# Designing a nanobody against an AsnC/Lrp ligand-binding domain

The target is a protein containing the ligand-binding domain of an AsnC/Lrp transcription regulator.

Target sequence: MASEAVTKVAWVLIEVDPGMEREVYQQLLELENITETHIVFGPKDIVVKIEFLSEREMTETLIGKMRMVSGIKDTTTMIALEV

Starting nanobody (VHH): QVQLVESGGGLVQAGGSLRLSCAASGLTLSTTSLAWFRRAPGKEREFVAAISWSDGITYYADSVKGRFTISRDHAKNTVSLQMNSLRPEDTAVYYCAAWEVTGSTSSGLITLRRYWGQGTRVTVSA

Numbering is sequential along each chain rather than by an antibody scheme. All structures and changes in binding are predictions, not measurements.

The site comprises a target strand, Lys73 to Ile79, and a neighbouring stretch of helix and loop, Glu55 to Ile72. The binder's CDR3 runs along the strand, making backbone hydrogen bonds through Gly108, Ile110, Leu112 and Arg114. Binder Ser33 and Trp99 meet target Arg67, while Phe47 and Tyr59 rest against target Met68.

## 1. G108Y and R114H

Binder Gly108 pairs with the backbone of target Ile79. Arg114 forms a salt bridge with target Asp17 and hydrogen-bonds to the backbones of Ile72 and Lys73. Together, G108Y and R114H reduce predicted binding relative to the start. The complex cannot be modelled reliably, so contacts offer no explanation.

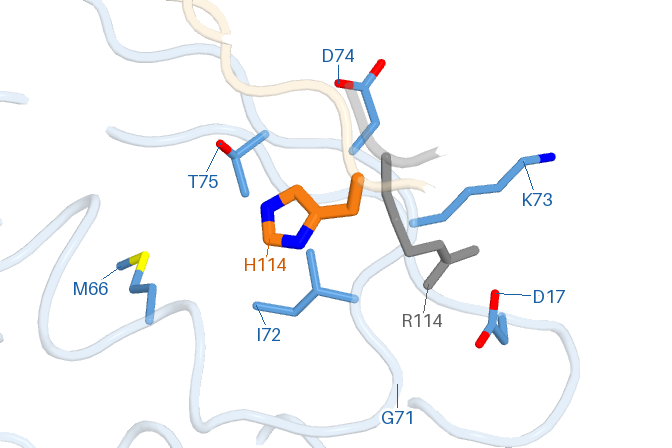
R114H is shown with the old side chain gray, the new one orange and target residues, including Asp17, Ile72 and Lys73, blue. Throughout, dashed lines are the polar contacts of just the one model drawn; the text counts only contacts that most of the models share.

## 2. T105R and L109S

In CDR3, Thr105 hydrogen-bonds to target Glu55 and touches Ile79, while Leu109 grazes the target strand from Thr76 to Met78. Predicted binding is reduced with T105R and L109S. No dependable binding geometry emerges, and the two effects cannot be separated.

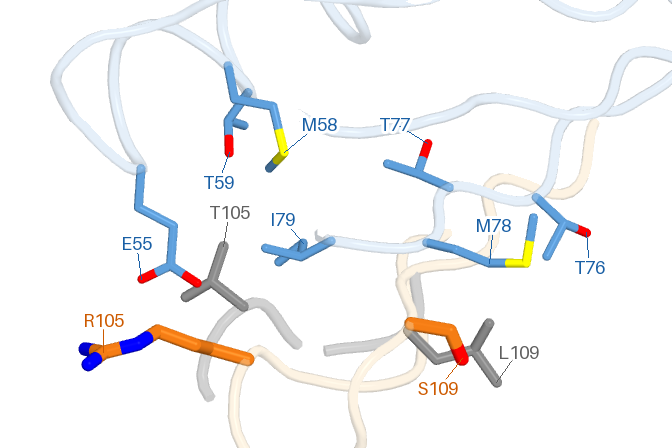
T105R and L109S appear with target Glu55, Met58 and Thr76 to Ile79.

## 3. Y59I and T105N

Y59I replaces the CDR2 ring lying against target Met68, and T105N puts an amide in place of the threonine beside target Glu55 and Ile79. The pair reduces predicted binding. The binder's placement is uncertain, though lost nonpolar contact at either position could contribute.

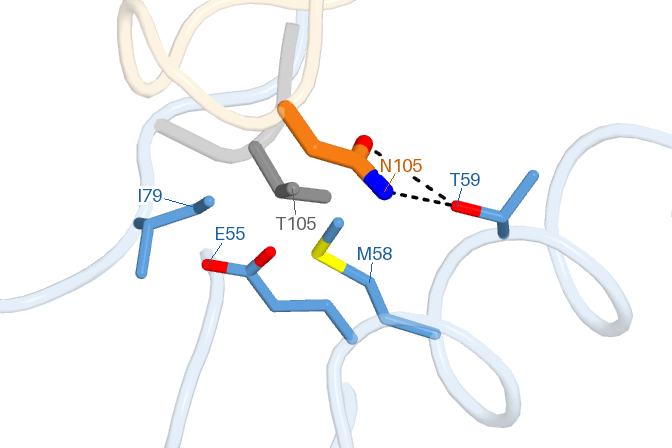
T105N is drawn beside target Glu55, Met58, Thr59 and Ile79.

## 4. T105F and L109I

T105F exchanges the threonine that hydrogen-bonds to target Glu55 for an aromatic residue, and L109I reshapes a side chain that only brushes the strand. Predicted binding is greatly improved, and this variant becomes the best design so far.

Phe105 packs against target Phe52, Glu55, Met58 and Ile79, whereas Ile109 remains peripheral. Binder Arg114 trades its Asp17 salt bridge for hydrogen bonds to the target backbone at Arg67, Val69 and Ser70. Covering a largely hydrophobic patch with a ring probably helps, although this variant isolates neither substitution.

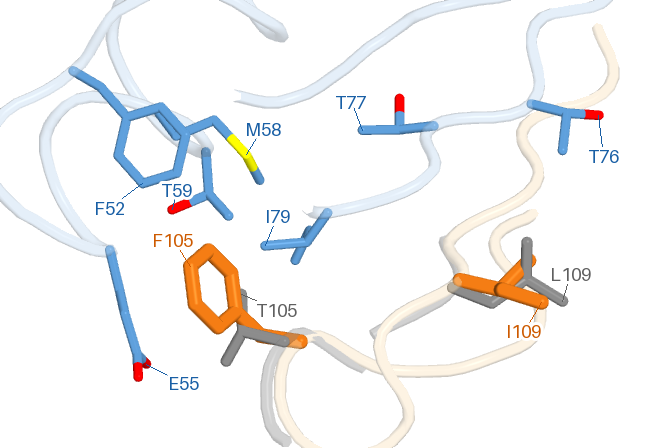
T105F and L109I are shown with target Phe52, Glu55, Met58, Thr76 and Ile79.

## 5. F105H and G108Y

F105H puts a smaller, polar ring where Phe105 covers that patch, and G108Y adds a side chain opposite target Ile79. Against the best design so far, predicted binding is reduced. Tyr108 keeps the backbone bond and leans on Ile79, but His105 lacks the contact with target Phe52. Poorer coverage of the patch is a plausible cause.

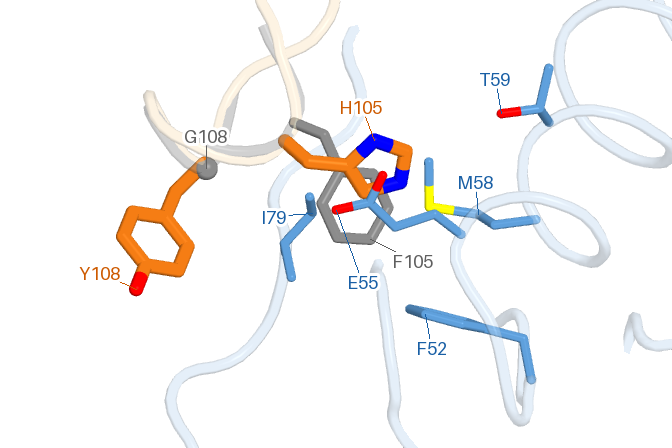
F105H and G108Y appear near target Phe52, Glu55, Met58 and Ile79.

## 6. I110H

Binder Ile110 pairs with the backbone of target Thr77. I110H alone greatly reduces predicted binding. The backbone bond survives and Arg114 shifts back toward target Asp17, which hardly explains so large a loss. A polar ring may be poorly suited to the nearby target Met58, Leu62 and Ile79.

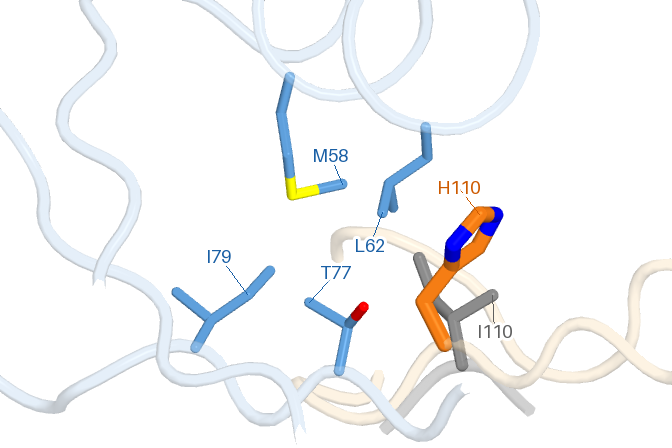
I110H is drawn with target Met58, Leu62, Thr77 and Ile79.

## 7. T111N and R114L

Binder Thr111 skims target Thr75 and Thr76, while Arg114 hydrogen-bonds to the target backbone between Arg67 and Lys73. With T111N and R114L, predicted binding is reduced. Asn111 gains a hydrogen bond to Thr76, but Leu114 retains only the backbone pairing with Lys73. Losing arginine's side-chain donors probably outweighs the gain.

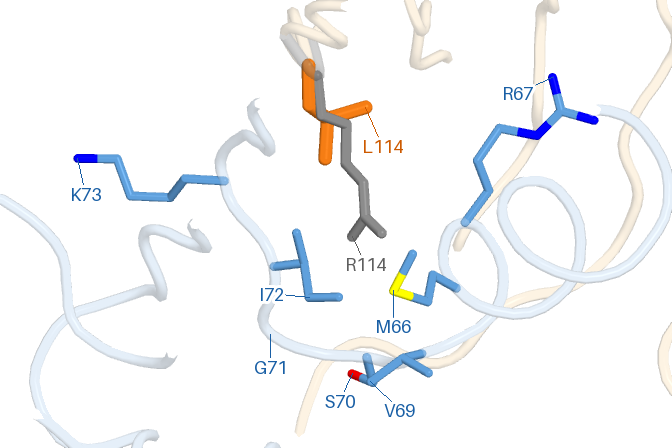
R114L is shown with target Arg67, Val69, Ser70, Ile72 and Lys73.

## 8. R114I

R114I replaces the same backbone-binding arginine, this time alone. Predicted binding is reduced. Ile114 pairs with and touches target Lys73, but binder Phe37 and Trp99 lose contact with target Ser70 and Lys73, respectively. A hydrocarbon side chain donates no hydrogen bonds to the loop, which likely accounts for the loss.

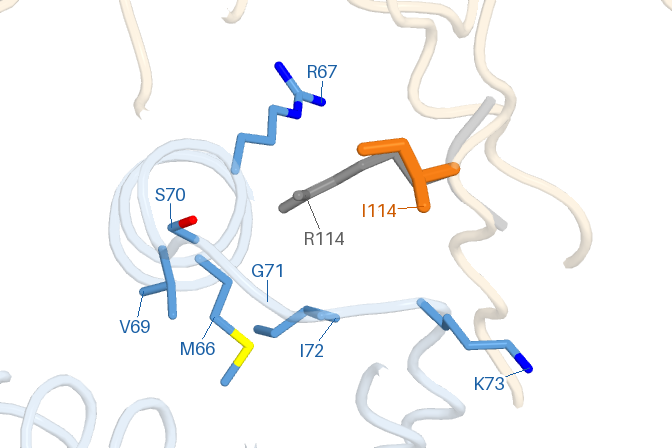
R114I appears beside target residues Met66, Arg67 and Val69 to Lys73.

## 9. S33W

In CDR1, Ser33 touches and hydrogen-bonds to target Arg67. The much bulkier S33W leaves predicted binding essentially unchanged and is not carried forward. Trp33 lies against target Ile63 and Arg67, so added packing may offset the missing hydrogen bond.

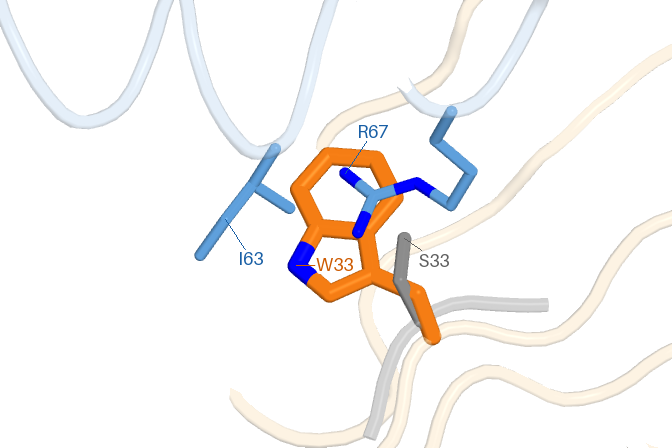
S33W is drawn with target Ile63 and Arg67.

## 10. Y59W

Y59W enlarges the CDR2 ring resting on target Met68. Predicted binding is about the same, and tyrosine stays. Trp59 makes no consistent contact with the target, suggesting that this position contributes little.

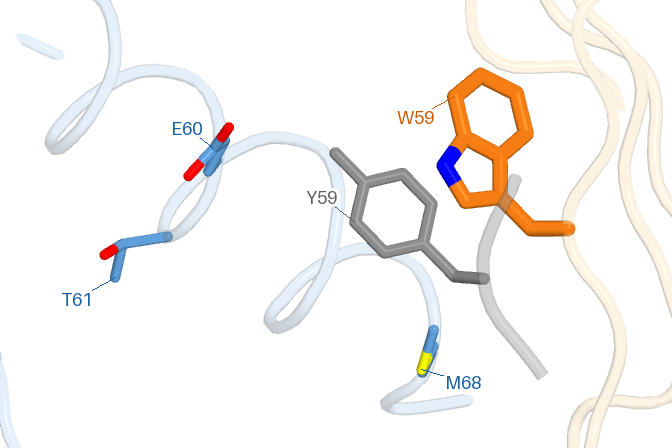
Y59W is shown near target Glu60, Thr61 and Met68.

## 11. G108Y and I109H

Binder Gly108 bonds to target Ile79 through its backbone, and Ile109 lightly touches target Thr76 and Thr77. Combining G108Y and I109H reduces predicted binding. Tyr108 keeps the bond and packs against Ile79, while His109 settles against Thr76. These added contacts do not explain the loss, though the loop may need glycine's flexibility.

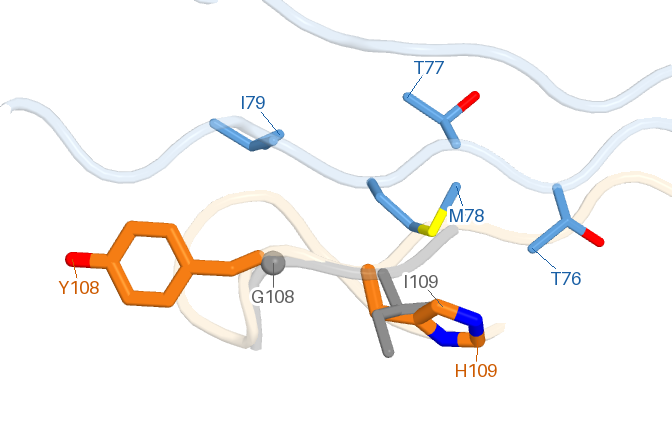
G108Y and I109H appear along target Thr76 to Ile79.

## 12. F105R

F105R introduces a positive charge where the ring meets target Phe52, Glu55, Met58 and Ile79. Predicted binding is sharply reduced, and no reliable arrangement of the complex is found. Although Glu55 offers an opposite charge, the patch seems to favor nonpolar coverage.

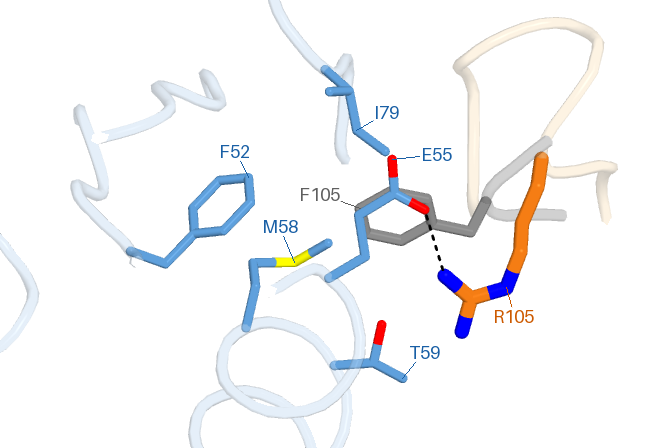
F105R is drawn among target Phe52, Glu55, Met58 and Ile79.

## 13. R114Y

R114Y puts an aromatic ring in place of the arginine bonded to the target loop. A large reduction in predicted binding follows. Tyr114 contacts target Arg67, Ile72 and Lys73, but only its backbone hydrogen bond remains, and binder Arg45 loses its bond to target Ser70. Packing apparently cannot replace arginine's polar network, and the ring may disturb neighbouring contacts.

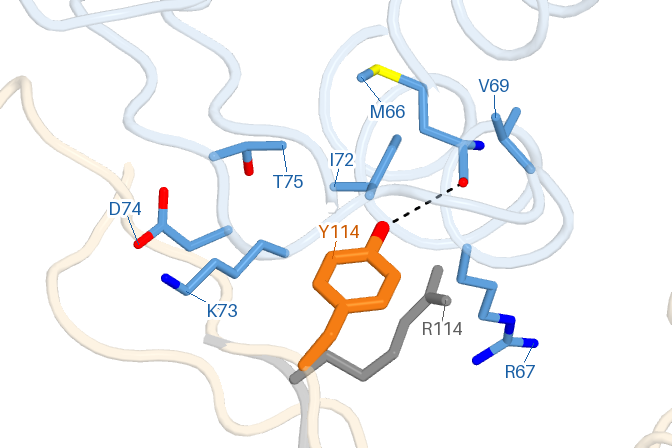
R114Y is shown with target Arg67, Val69, Ile72 and Lys73.

## 14. F105E

F105E places a carboxylate where phenylalanine touches target Phe52, Glu55, Met58 and Ile79. This greatly reduces predicted binding. The modelled complex is too uncertain to read, but lost hydrophobic contact and repulsion from Glu55 are reasonable suspects.

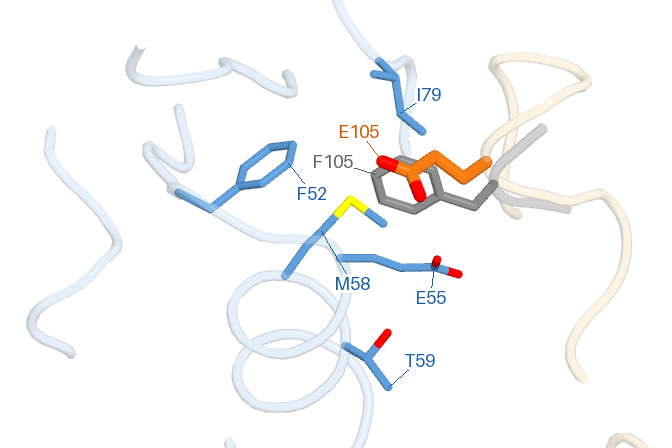
F105E appears beside target Phe52, Glu55, Met58 and Ile79.

## 15. S52D and V101E

Neither Ser52 in CDR2 nor Val101 in CDR3 contacts the target consistently, and S52D and V101E make both acidic. Predicted binding is improved, so both join the best design so far. Asp52 forms a salt bridge with target Arg67, while Glu101 only grazes target Ile63. The new charge pair is the likelier contributor, but neither substitution is tested alone.

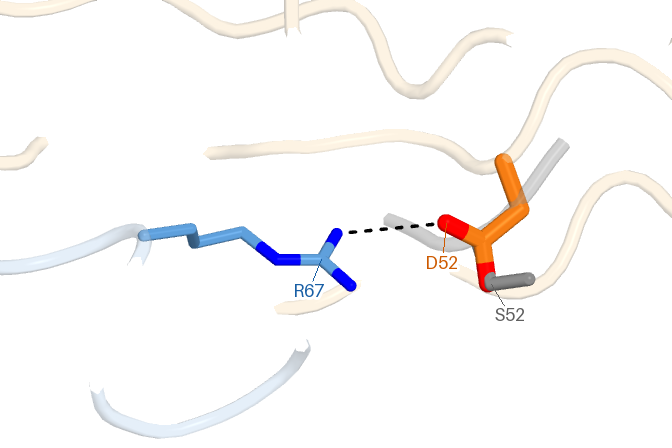
S52D is drawn with target Arg67.

## 16. F105I

F105I swaps the ring on the hydrophobic patch for a smaller, branched hydrocarbon. Predicted binding is reduced. Ile105 still touches target Glu55, Met58 and Ile79 but, like histidine, misses Phe52. This suggests that reach and shape matter alongside hydrophobicity.

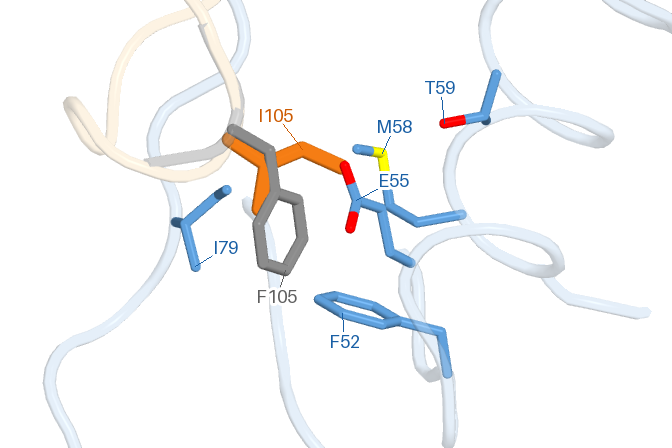
F105I is shown with target Phe52, Glu55, Met58 and Ile79.

## 17. L112G

Binder Leu112 rests against target Ile63 and pairs with the backbone of Thr75. L112G removes its side chain. Predicted binding is improved, and the substitution is carried forward. The backbone bond persists, while binder Trp99 now packs against target Thr75, and Thr111 against target Thr76. Removing bulk may let CDR3 sit closer to the strand.

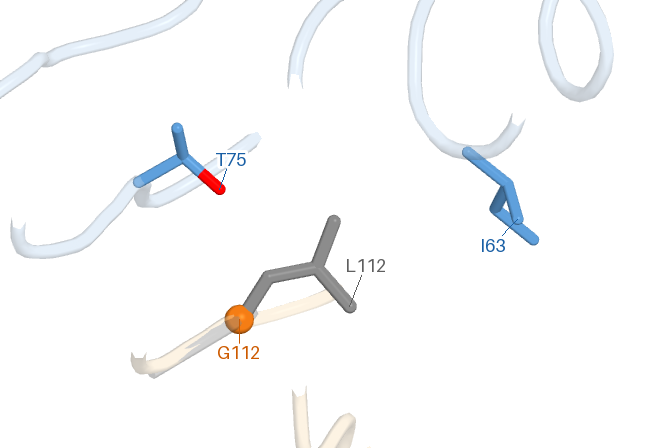
L112G appears with target Ile63 and Thr75.

## 18. S33V and E100G

S33V removes the hydroxyl from a residue that hydrogen-bonds to target Arg67, and E100G strips a CDR3 side chain with no stable target contact. Together they greatly reduce predicted binding. Without a trustworthy model of the complex, the cause stays open. Since position 33 tolerates tryptophan, a lost hydrogen bond seems insufficient, and valine's branching or a loosened CDR3 may matter.

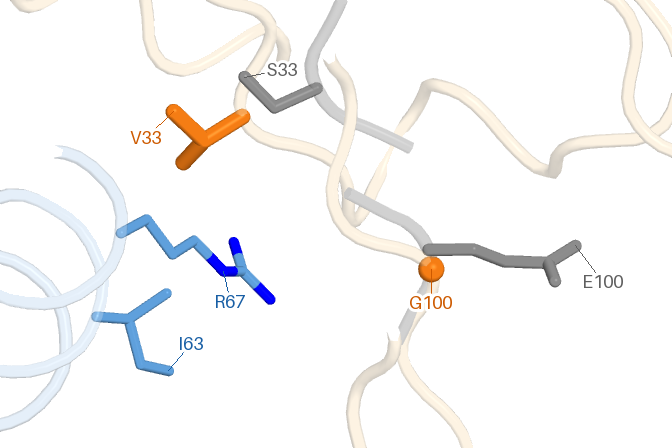
S33V and E100G are drawn with target Ile63 and Arg67.

## What this target wants from a binder

The best design overall is variant 17, carrying S52D, V101E, T105F, L109I and L112G. Its complex is modelled with confidence, and its predicted binding is greatly improved over the start.

Final sequence: QVQLVESGGGLVQAGGSLRLSCAASGLTLSTTSLAWFRRAPGKEREFVAAIDWSDGITYYADSVKGRFTISRDHAKNTVSLQMNSLRPEDTAVYYCAAWEETGSFSSGIITGRRYWGQGTRVTVSA

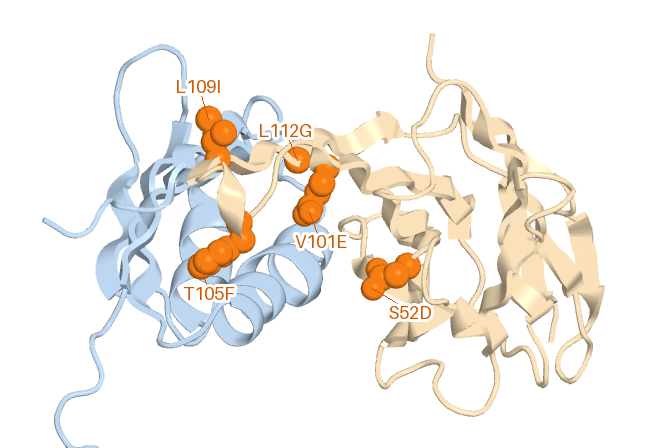
The final complex shows the target in pale blue, the binder in pale orange and side chains that differ from the start as orange spheres.

The predictions favor a CDR3 that pairs with the target strand through the backbones of positions 108, 110, 112 and 114. At one end, they favor a large, nonpolar ring at 105, covering target Phe52, Met58 and Ile79. At the other, they favor arginine at 114, donating hydrogen bonds to the target's loop backbone. Between these, nonpolar isoleucine is preferred to histidine at 110, and glycine to leucine at 112.

Around target Arg67, the favored design combines packing by Trp99, a hydrogen bond from Ser33 and a salt bridge from Asp52, whose benefit is seen only together with Glu101.

The predictions argue against charged or smaller side chains at 105, histidine at 110, and aliphatic or aromatic replacements for Arg114. Tyrosine at 108 and the S33V and E100G pair also warrant caution, although the evidence comes only from combined substitutions.